Replacements in an 88-residue minibinder against a Bacteroidota SRPBCC domain protein

The target is an SRPBCC domain-containing protein from Bacteroidota, and the sequence used may be a single domain of it. Members of this superfamily typically fold around a deep hydrophobic pocket. The structures here are modelled, and every verdict on binding is a prediction drawn from the modelled interface, not a laboratory measurement.

Target sequence: MKQLRTEVHINAPTTVVWQILRAFEEYPSWNPFVVHIEGDLKLAGNLKTTMMLNGKAQHFAPKVMALEPGKKFEWLGKMPLGLFNGHHYFHLEPIGAEQTKFIHGEHFSGLLRGLIMRMIGAETLRSFEAMNAALKARAEAWQ

Starting binder sequence: EEELEITEEEEDELMENPDAFKAFLRKLLARTDDEGIKELIERFLSNKNFSPRGVFISLAMSFLEDNGIVVSEDTKDEFREELKEFLQ

Structure prediction before any mutation:
């Protein structure tokens, strides 16, 4: 398995969805998957993230690989020896003035990617979908 | 900590060529600081009864454990049974 890709339609404009995504200090209050994120929100910026996988906190230090305000935010997280790496992406597409298509996925690389995704892929997918639902709820309640 | 860069073609060769696989394991042994992975590799290099796929399964399970990533017990059991098939 080389990619996980999810999407959700959010009844809010891309500006609202983006405001939530960039507000790193608020992540612990709403995000069930990325429970902590900090760092430099800029191309090549260094981040520190904490992600919940199978009920346990995992710490990563990814690098920002793409940043287009209101459109895309991507990072690359590498694990030891490059045996399993994740290029995580968030893309926002307007489908109306008050509607956003939120695309949330990850491209995997490294020698162990196929076996590791057989081991944790289903939980990772559920975590992406949980974040998508939480983002949708927060954006649609946005005042 | 040094990264190992392997093309898709090299990955395919590792699965089909025991000598290439052992050479890769020696490279990994020289680069890893993970004692569990070191012990696992040393066992494979000293014993010719393991298939490359069985070794990869063992490496993946050890790698996840050593990095604190939890795998469900049902999933672990599936891979332990798969591993038994490759050790025969």
């Amino acid at each position: 398995m080389k990619q996980l890709r999810t999407e959700v339609h959010i009844n809010a404009p891309t500006t609202v969805v983006w405001q939530i995504l960039r507000a790193f200090e608020e992540y612990p209050s709403w995000n069930p998957f990325v429970v902590h994120i900090e760092g430099d929100l800029k191309l090549a910026g260094n981040l520190k993230t904490t992600m919940m996988l199978n009920g346990k906190a995992q710490h990563f230090a990814p690098k920002v690989m793409a940043l287009e305000p209101g459109k895309k935010f991507e990072w690359l997280g590498k694990m030891p020896l490059g045996l399993f790496n994740g290029h995580h992406y968030f893309h926002l597409e307007p489908i109306g003035a008050e509607q956003t298509k939120f695309i949330h996925g990850e491209h995997f690389s490294g020698l162990l990617r196929g076996l590791i995704m057989r081991m944790i892929g289903a939980e990772t997918l559920r975590s992406f979908e949980a974040m998508n639902a939480a983002l949708k709820a927060r954006a649609e309640a946005w005042q | 900590e040094e990264e190992l860069e392997i093309t898709e073609e090299e990955e395919d060769e590792l699965m089909e060529n025991p000598d290439a696989f052992k050479a890769f394991l020696r490279k990994l042994l020289a680069r890893t600081d993970d004692e569990g992975i070191k012990e696992l590799i040393e066992r494979f290099l000293s014993n010719k009864n393991f298939s490359p796929r069985g070794v990869f399964i063992s490496l993946a399970m050890s790698f996840l454990e050593d990095n604190g990533i939890v795998v469900s017990e049902d999933t672990k059991d599936e891979f332990r049974e798969e591993l038994k098939e490759f050790l025969q």

The site combines a greasy helical stretch (target Leu112, Leu115, Ile116, Met119 and Ile120, with Leu111 just before it), a loop from Met79 to Phe84, and strand residues around Lys56 and Gln58. Positive charges sit around it: Lys2, Lys78, Arg113 and Arg118. The starting binder met the loop with its first few residues, the helical stretch mainly with its helix 4, and the strands with the loop after that helix. Each candidate below was compared with the reference, meaning the best design at that point.

1. The first candidate had isoleucine in place of Leu4 and alanine in place of Val70. In the starting design, Leu4 paired backbone to backbone with target Leu81, while Val70 made a backbone hydrogen bond to Asn54 and packed against Asn54 and Lys56. Of the two, the reference and this candidate, the better predicted binder was the candidate, so both replacements were carried forward. Both backbone hydrogen bonds survived, and Ala70 still packed against Lys56 but no longer against Asn54. The listed contacts do not explain the gain.

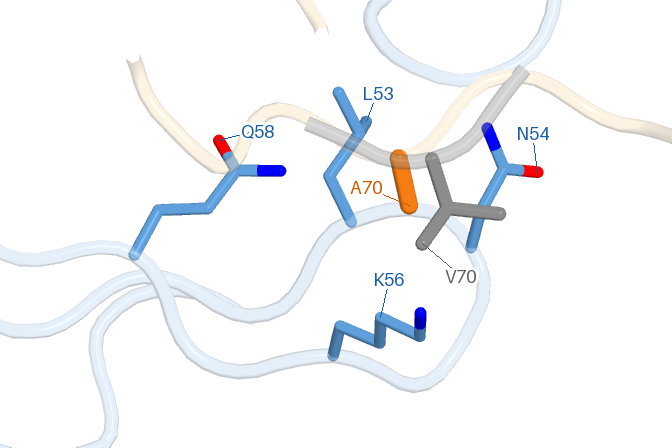
Alanine in place of Val70, with the old side chain gray, the new one orange and target Leu53, Asn54, Lys56 and Gln58 blue. In every panel, a dashed line is a polar contact in that particular model; only those that persist from model to model count as bonds in the text.

2. Next came lysine in place of Glu3 and arginine in place of Ile57. Glu3, in the N-terminal loop, formed a salt bridge with target Lys78 and packed against Lys78, Leu81 and Gly82; Ile57, on helix 4, packed against Leu115. The prediction was a large regression from the reference, which stayed as it was. The modelled complex was no longer reliable, so there are no new contacts to read. A likely factor is charge: Lys3 would face Lys78 with the same sign.

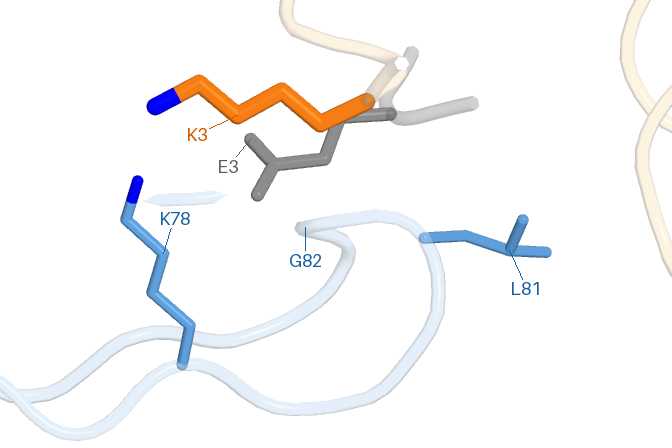
Lysine in place of Glu3, near target Lys78, Leu81 and Gly82.

3. This candidate carried lysine in place of Glu8, histidine in place of Leu14, alanine in place of Phe56 and proline in place of Gly68. Glu8 held a salt bridge with target Lys2, Phe56 packed against Leu111, and Leu14 and Gly68 only grazed Leu111 and Gln58 respectively. It was predicted to underperform the reference by a wide margin, and none of the four was kept. The model gave no dependable placement on the site. Reversing the charge opposite Lys2 probably hurt, though the other three replacements could have contributed just as much.

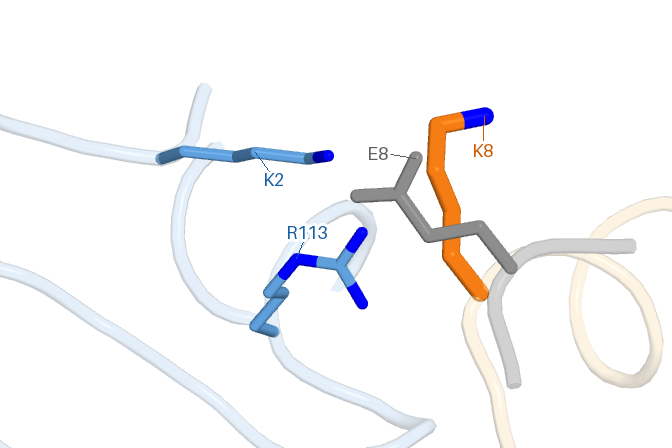
Lysine in place of Glu8, laid onto the earlier design's pose, with target Lys2 and Arg113.

4. Here aspartate stood in place of Arg31 and phenylalanine in place of Glu78. Arg31, on helix 2, made slight contact with target Leu81, and Glu78, on helix 5, had no steady partner. Relative to the reference, predicted binding deteriorated greatly, and the reference was unchanged. Asp31 still brushed Leu81, and Phe78 lightly touched Arg118. Elsewhere, binder Thr32 gained packing on Leu81 and Phe63 on Phe84, while Glu3 lost its packing on Leu81. These modest shifts do not account for so large a drop.

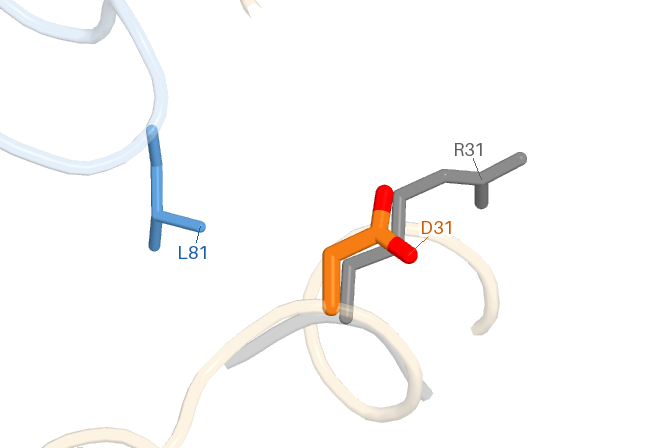
Aspartate in place of Arg31, beside target Leu81.

5. Leucine in place of Phe24 was paired with tyrosine in place of Phe79. Phe24 packed against target Leu111, and Phe79, on helix 5, packed against Arg118 and Met119. Versus the reference, this candidate was probably the weaker binder, and neither replacement was retained. Leu24 hardly reached Leu111, plausibly because it is smaller than phenylalanine. Tyr79 gained a hydrogen bond to Arg118 and kept Met119. Binder Phe56 gained packing on Leu112, but Glu11 lost its packing on Leu111 and Glu82 its salt bridge with Arg118.

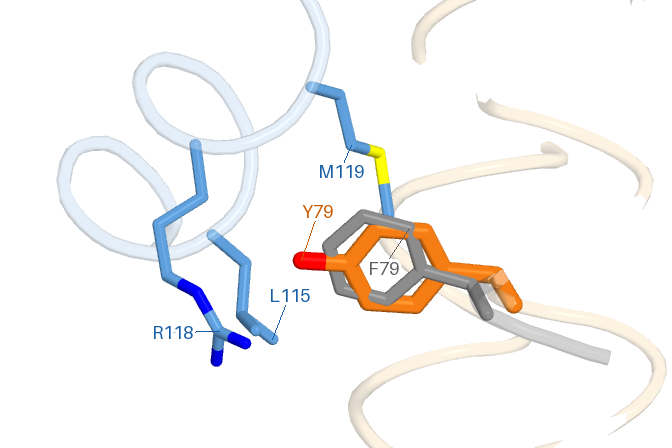
Tyrosine in place of Phe79, with target Leu115, Arg118 and Met119.

6. The two replacements were tyrosine in place of Asn67 and glutamine in place of Val71. Asn67, near the end of helix 4, packed against target Met79 and Pro80; Val71, in the following loop, lightly touched Asn54, Met119 and Ile120. Of the reference and this candidate, the reference was by far the better predicted binder, and it stood. No trustworthy pose emerged. Glutamine's polar side chain may suit the neighborhood of Met119 and Ile120 poorly, but the bulkier Tyr67 is an equally open suspect.

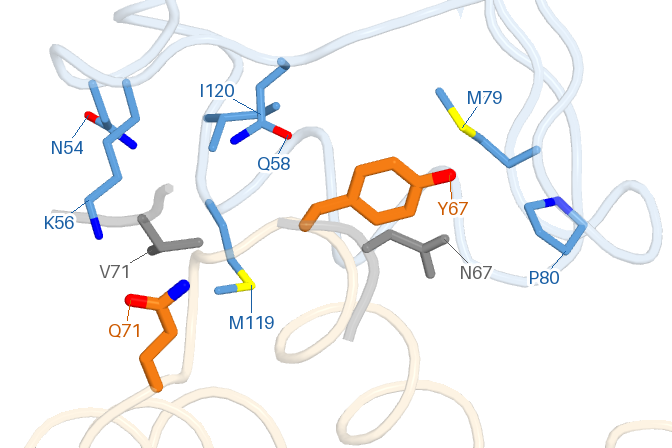
Tyrosine in place of Asn67 and glutamine in place of Val71, near target Asn54, Lys56, Gln58, Met79, Pro80, Met119 and Ile120.

7. Tyrosine went in place of both Phe56 and Leu64 on helix 4. Phe56 packed against target Leu111, and Leu64 against Ile116 and Met119. The predicted result was a large regression from the reference, so Phe56 and Leu64 remained. Once again the binder could not be placed with confidence. One possible reason is that each tyrosine brought a polar hydroxyl to a position that had been packing on hydrophobic side chains; the pairing hides which mattered more.

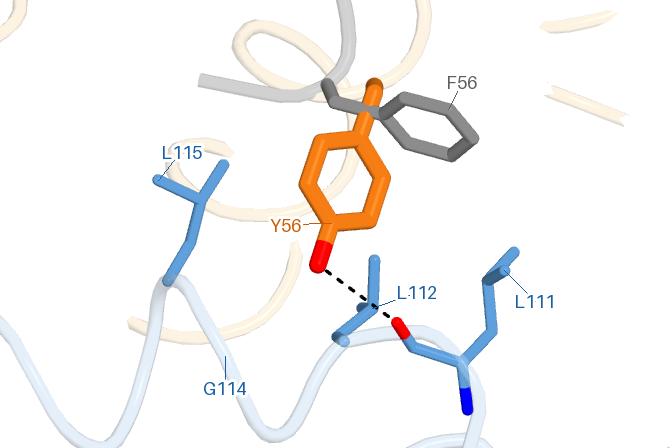
Tyrosine in place of Phe56, with target Leu111, Leu112, Gly114 and Leu115.

8. This candidate had asparagine in place of Arg31 and threonine in place of Val71. Arg31 made slight contact with target Leu81, and Val71 with Asn54, Met119 and Ile120. It was predicted to underperform the reference, which carried on unaltered. Both new residues kept the same light contacts as the old ones, and binder Glu78 even gained a salt bridge with Arg118. The contacts therefore leave the decline unexplained.

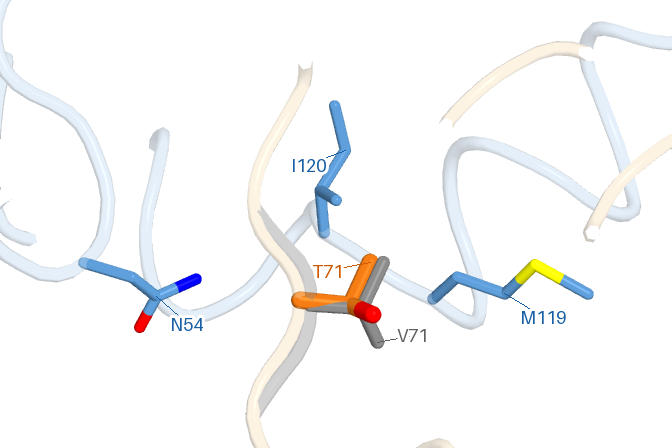
Threonine in place of Val71, near target Asn54, Met119 and Ile120.

9. Four replacements came together: aspartate in place of Glu1, valine in place of Ile6, leucine in place of Phe63 and methionine in place of Phe79. Glu1 grazed target Leu81, Ile6 packed against Leu111, Phe63 packed against Met79, Pro80, Leu83, Leu112 and Ile116, and Phe79 against Arg118 and Met119. Relative to the reference, predicted binding deteriorated, and all four were dropped. Leu63 kept only Met79 and Pro80, probably because it is smaller than phenylalanine. Asp1 lost its contact, Val6 barely held Leu111, and Met79 of the binder kept only target Met119. Gains by Phe56, Ala70 and Glu78 elsewhere came with losses by Ala60 and Asn67.

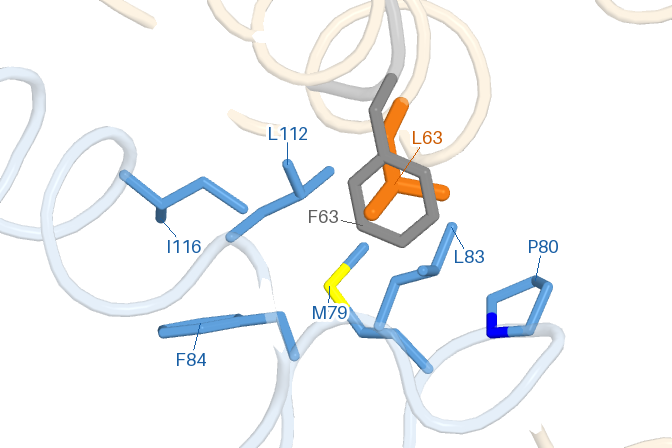
Leucine in place of Phe63, with target Met79, Pro80, Leu83, Phe84, Leu112 and Ile116.

10. The replacements were tyrosine in place of Glu2, methionine in place of Glu11, leucine in place of Thr32 and leucine in place of Val71. Glu11 packed against target Leu111 and formed a salt bridge with Arg113; Glu2 and Thr32 touched Leu81 weakly, and Val71 touched Asn54, Met119 and Ile120 weakly. Versus the reference, this candidate was probably much the weaker binder, and the reference held. Tyr2 now packed on Leu81 and Leu71 on Met119, yet Met11, being uncharged, could not keep the salt bridge. That loss may have contributed. Glu3, Ala60 and Ile69 also each lost a packing contact.

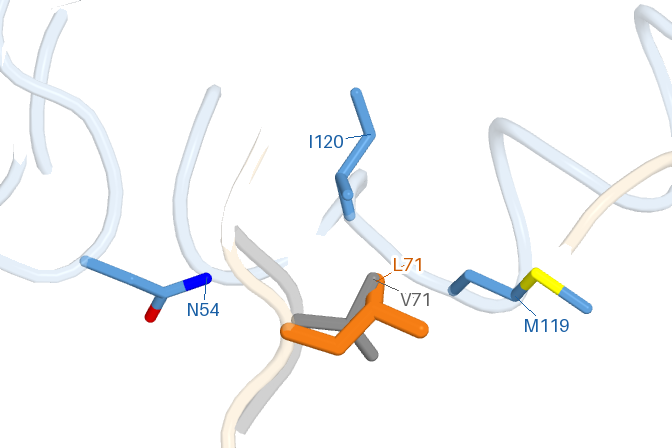
Leucine in place of Val71, near target Asn54, Met119 and Ile120.

11. Aspartate in place of Glu3 was combined with lysine in place of Thr75. Glu3 bridged to target Lys78 and packed against Lys78, Leu81 and Gly82, while Thr75, on helix 5, packed against Met119. Of the two designs, the better predicted binder was the candidate, and it became the reference with both replacements. Asp3 kept the salt bridge and added a side-chain hydrogen bond to the backbone of Gly82; Lys75 made one to the backbone of Arg118 and still packed on Met119. Keeping the negative charge opposite Lys78 plausibly helped, with the share of each replacement unresolved.

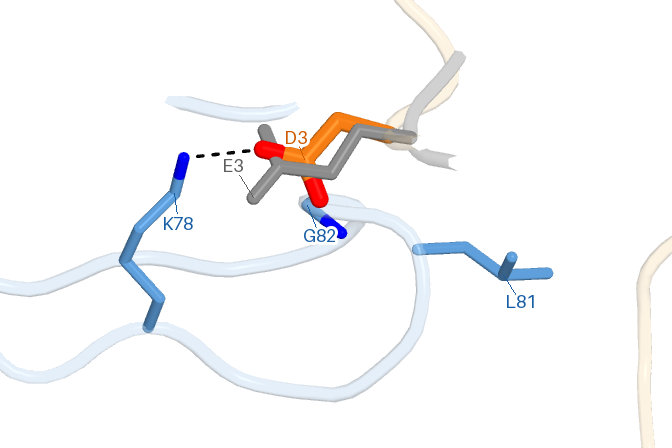
Aspartate in place of Glu3, near target Lys78, Leu81 and Gly82.

12. Here methionine replaced Ile4, valine replaced Glu11, lysine replaced Leu64 and leucine replaced Phe79. Ile4 paired with and packed against target Leu81, Glu11 packed against Leu111, Leu64 against Ile116 and Met119, and Phe79 against Arg118 and Met119. The prediction was a large regression from the reference, and nothing was carried forward. The model lost its confident placement. A charged lysine beside Ile116 and Met119 is a reasonable suspect, not an isolated cause.

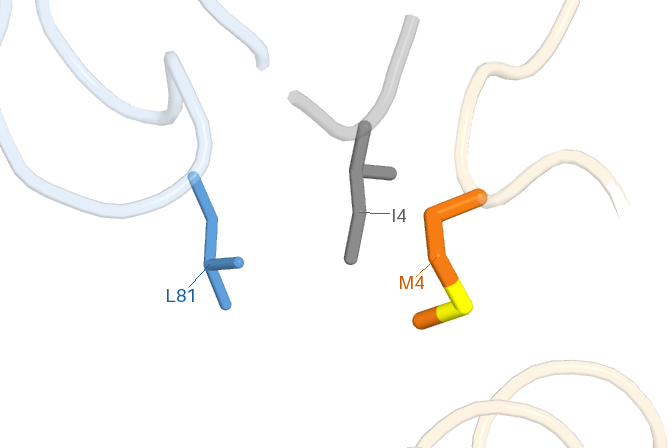
Methionine in place of Ile4, laid onto the earlier design's pose, with target Leu81.

13. Proline in place of Glu35 accompanied serine in place of Ala60. Glu35, on helix 3, had no steady contact with the target; Ala60, on helix 4, packed against Leu115 and Met119. This candidate was predicted to roughly match the reference, so the reference was left alone. Pro35 still touched nothing steadily, and Ser60 kept Met119 but let go of Leu115. That small loss evidently made little difference to the prediction.

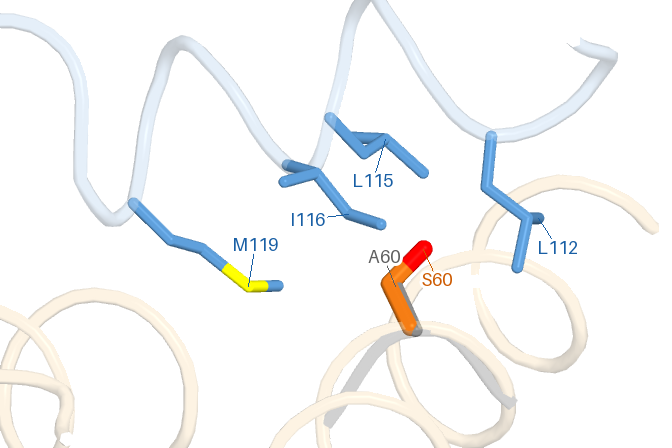
Serine in place of Ala60, near target Leu112, Leu115, Ile116 and Met119.

14. This candidate carried tyrosine in place of Phe44, tyrosine in place of Phe63, valine in place of Ile69 and isoleucine in place of Val71. Phe44 had no steady target contact. Phe63 packed against target Met79, Pro80, Leu83, Leu112 and Ile116, Ile69 against Gln58, Met79 and Ile120, and Val71 against Met119. Relative to the reference, predicted binding improved, and all four replacements were adopted. Tyr63 kept every packing contact and added side-chain hydrogen bonds to the backbones of Pro80 and Leu83, a likely contributor. Val69 gave up Ile120, Ile71 still packed on Met119, and Tyr44 remained without a steady contact.

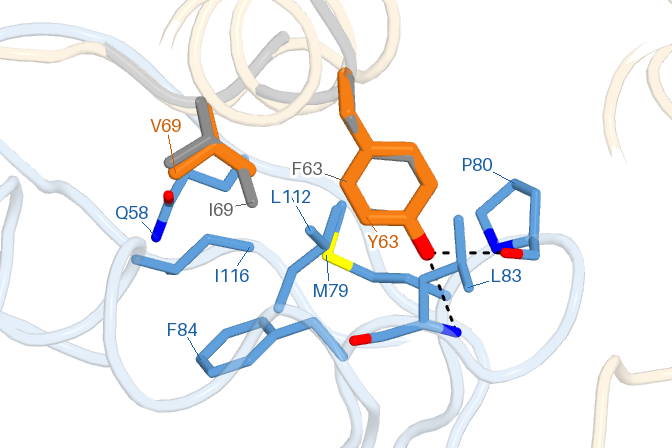
Tyrosine in place of Phe63 and valine in place of Ile69, with target Gln58, Met79, Pro80, Leu83, Phe84, Leu112 and Ile116.

15. Glutamate in place of Ile4 came with arginine in place of Phe56. Ile4 paired with and packed against target Leu81, and Phe56 packed against Leu111, Leu112 and Leu115. Versus the reference, this candidate was probably the weaker binder, and both original residues stayed. Glu4 lost all steady contact, perhaps because a charged side chain suits Leu81 poorly. Arg56 kept Leu112 and Leu115 but not Leu111. Nearby, Asp3 lost its salt bridge with Lys78 and its packing on Leu81.

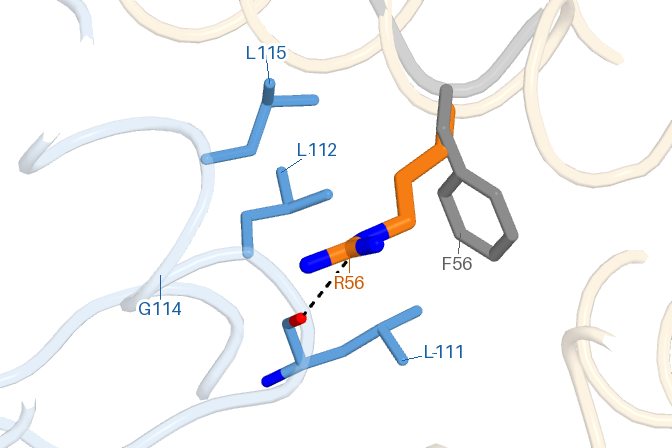
Arginine in place of Phe56, with target Leu111, Leu112, Gly114 and Leu115.

16. The replacements were leucine in place of Tyr63 and proline in place of Ser72. Tyr63 packed against target Met79, Pro80, Leu83, Leu112 and Ile116 and bonded to the backbones of Pro80 and Leu83; Ser72 lightly touched Asn54. Of the two, the reference was by far the better predicted binder. Leu63 kept Met79, Pro80 and Leu83 but lost both hydrogen bonds, as expected of a side chain with no polar group, along with Leu112 and Ile116. Pro72 packed on Asn54, while Ala70 lost its backbone hydrogen bond there and Lys75 its bond to Arg118.

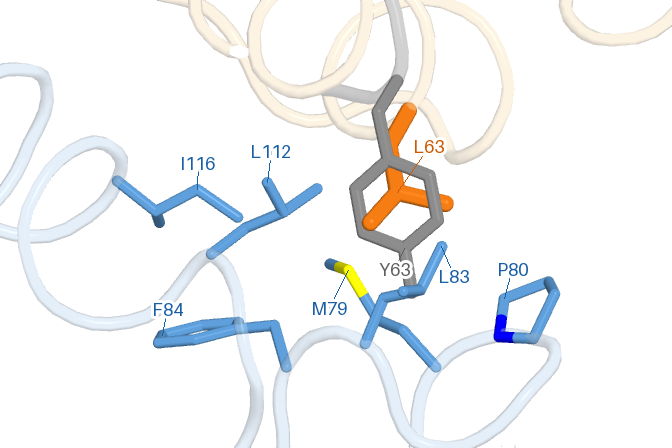
Leucine in place of Tyr63, near target Met79, Pro80, Leu83, Phe84, Leu112 and Ile116.

The best design overall was therefore the candidate from paragraph 14, predicted to bind far better than the starting one. It differed by Asp3, Ile4, Tyr44, Tyr63, Val69, Ala70, Ile71 and Lys75.

Final binder sequence: EEDIEITEEEEDELMENPDAFKAFLRKLLARTDDEGIKELIERYLSNKNFSPRGVFISLAMSYLEDNGVAISEDKKDEFREELKEFLQ

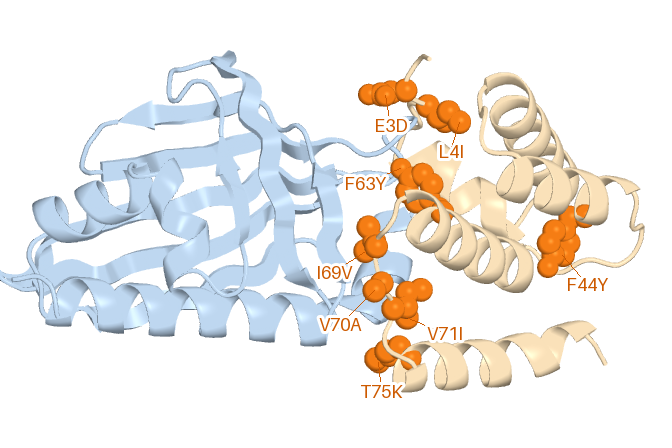
The whole final complex, with the target pale blue, the binder pale orange and the side chains that differ from the start as orange spheres.

What this target wants, as far as the predictions go, is a greasy helix 4 framed by well-placed charge. Every candidate combined replacements, so these lessons concern patterns, not proven single effects. Position 63 favored a large aromatic: tyrosine arrived in an improved design, and leucine appeared only in weaker ones. Phe56 and Leu64 were best left hydrophobic, since every candidate that changed either one lost ground, as did those that changed Phe24 or Phe79.

In the N-terminal loop, the predictions favored an acidic residue at position 3, facing target Lys78, and isoleucine at position 4, against Leu81. Glu8 and Glu11, near Lys2 and Arg113, were also better kept. Position 71 seemed to prefer isoleucine; glutamine, threonine and leucine all came in weaker candidates. Alanine at 70 and lysine at 75 came with gains. The things to avoid are positive charge opposite Lys78 or Lys2, charged side chains in place of Ile4 or Leu64, and a smaller, nonaromatic residue at position 63.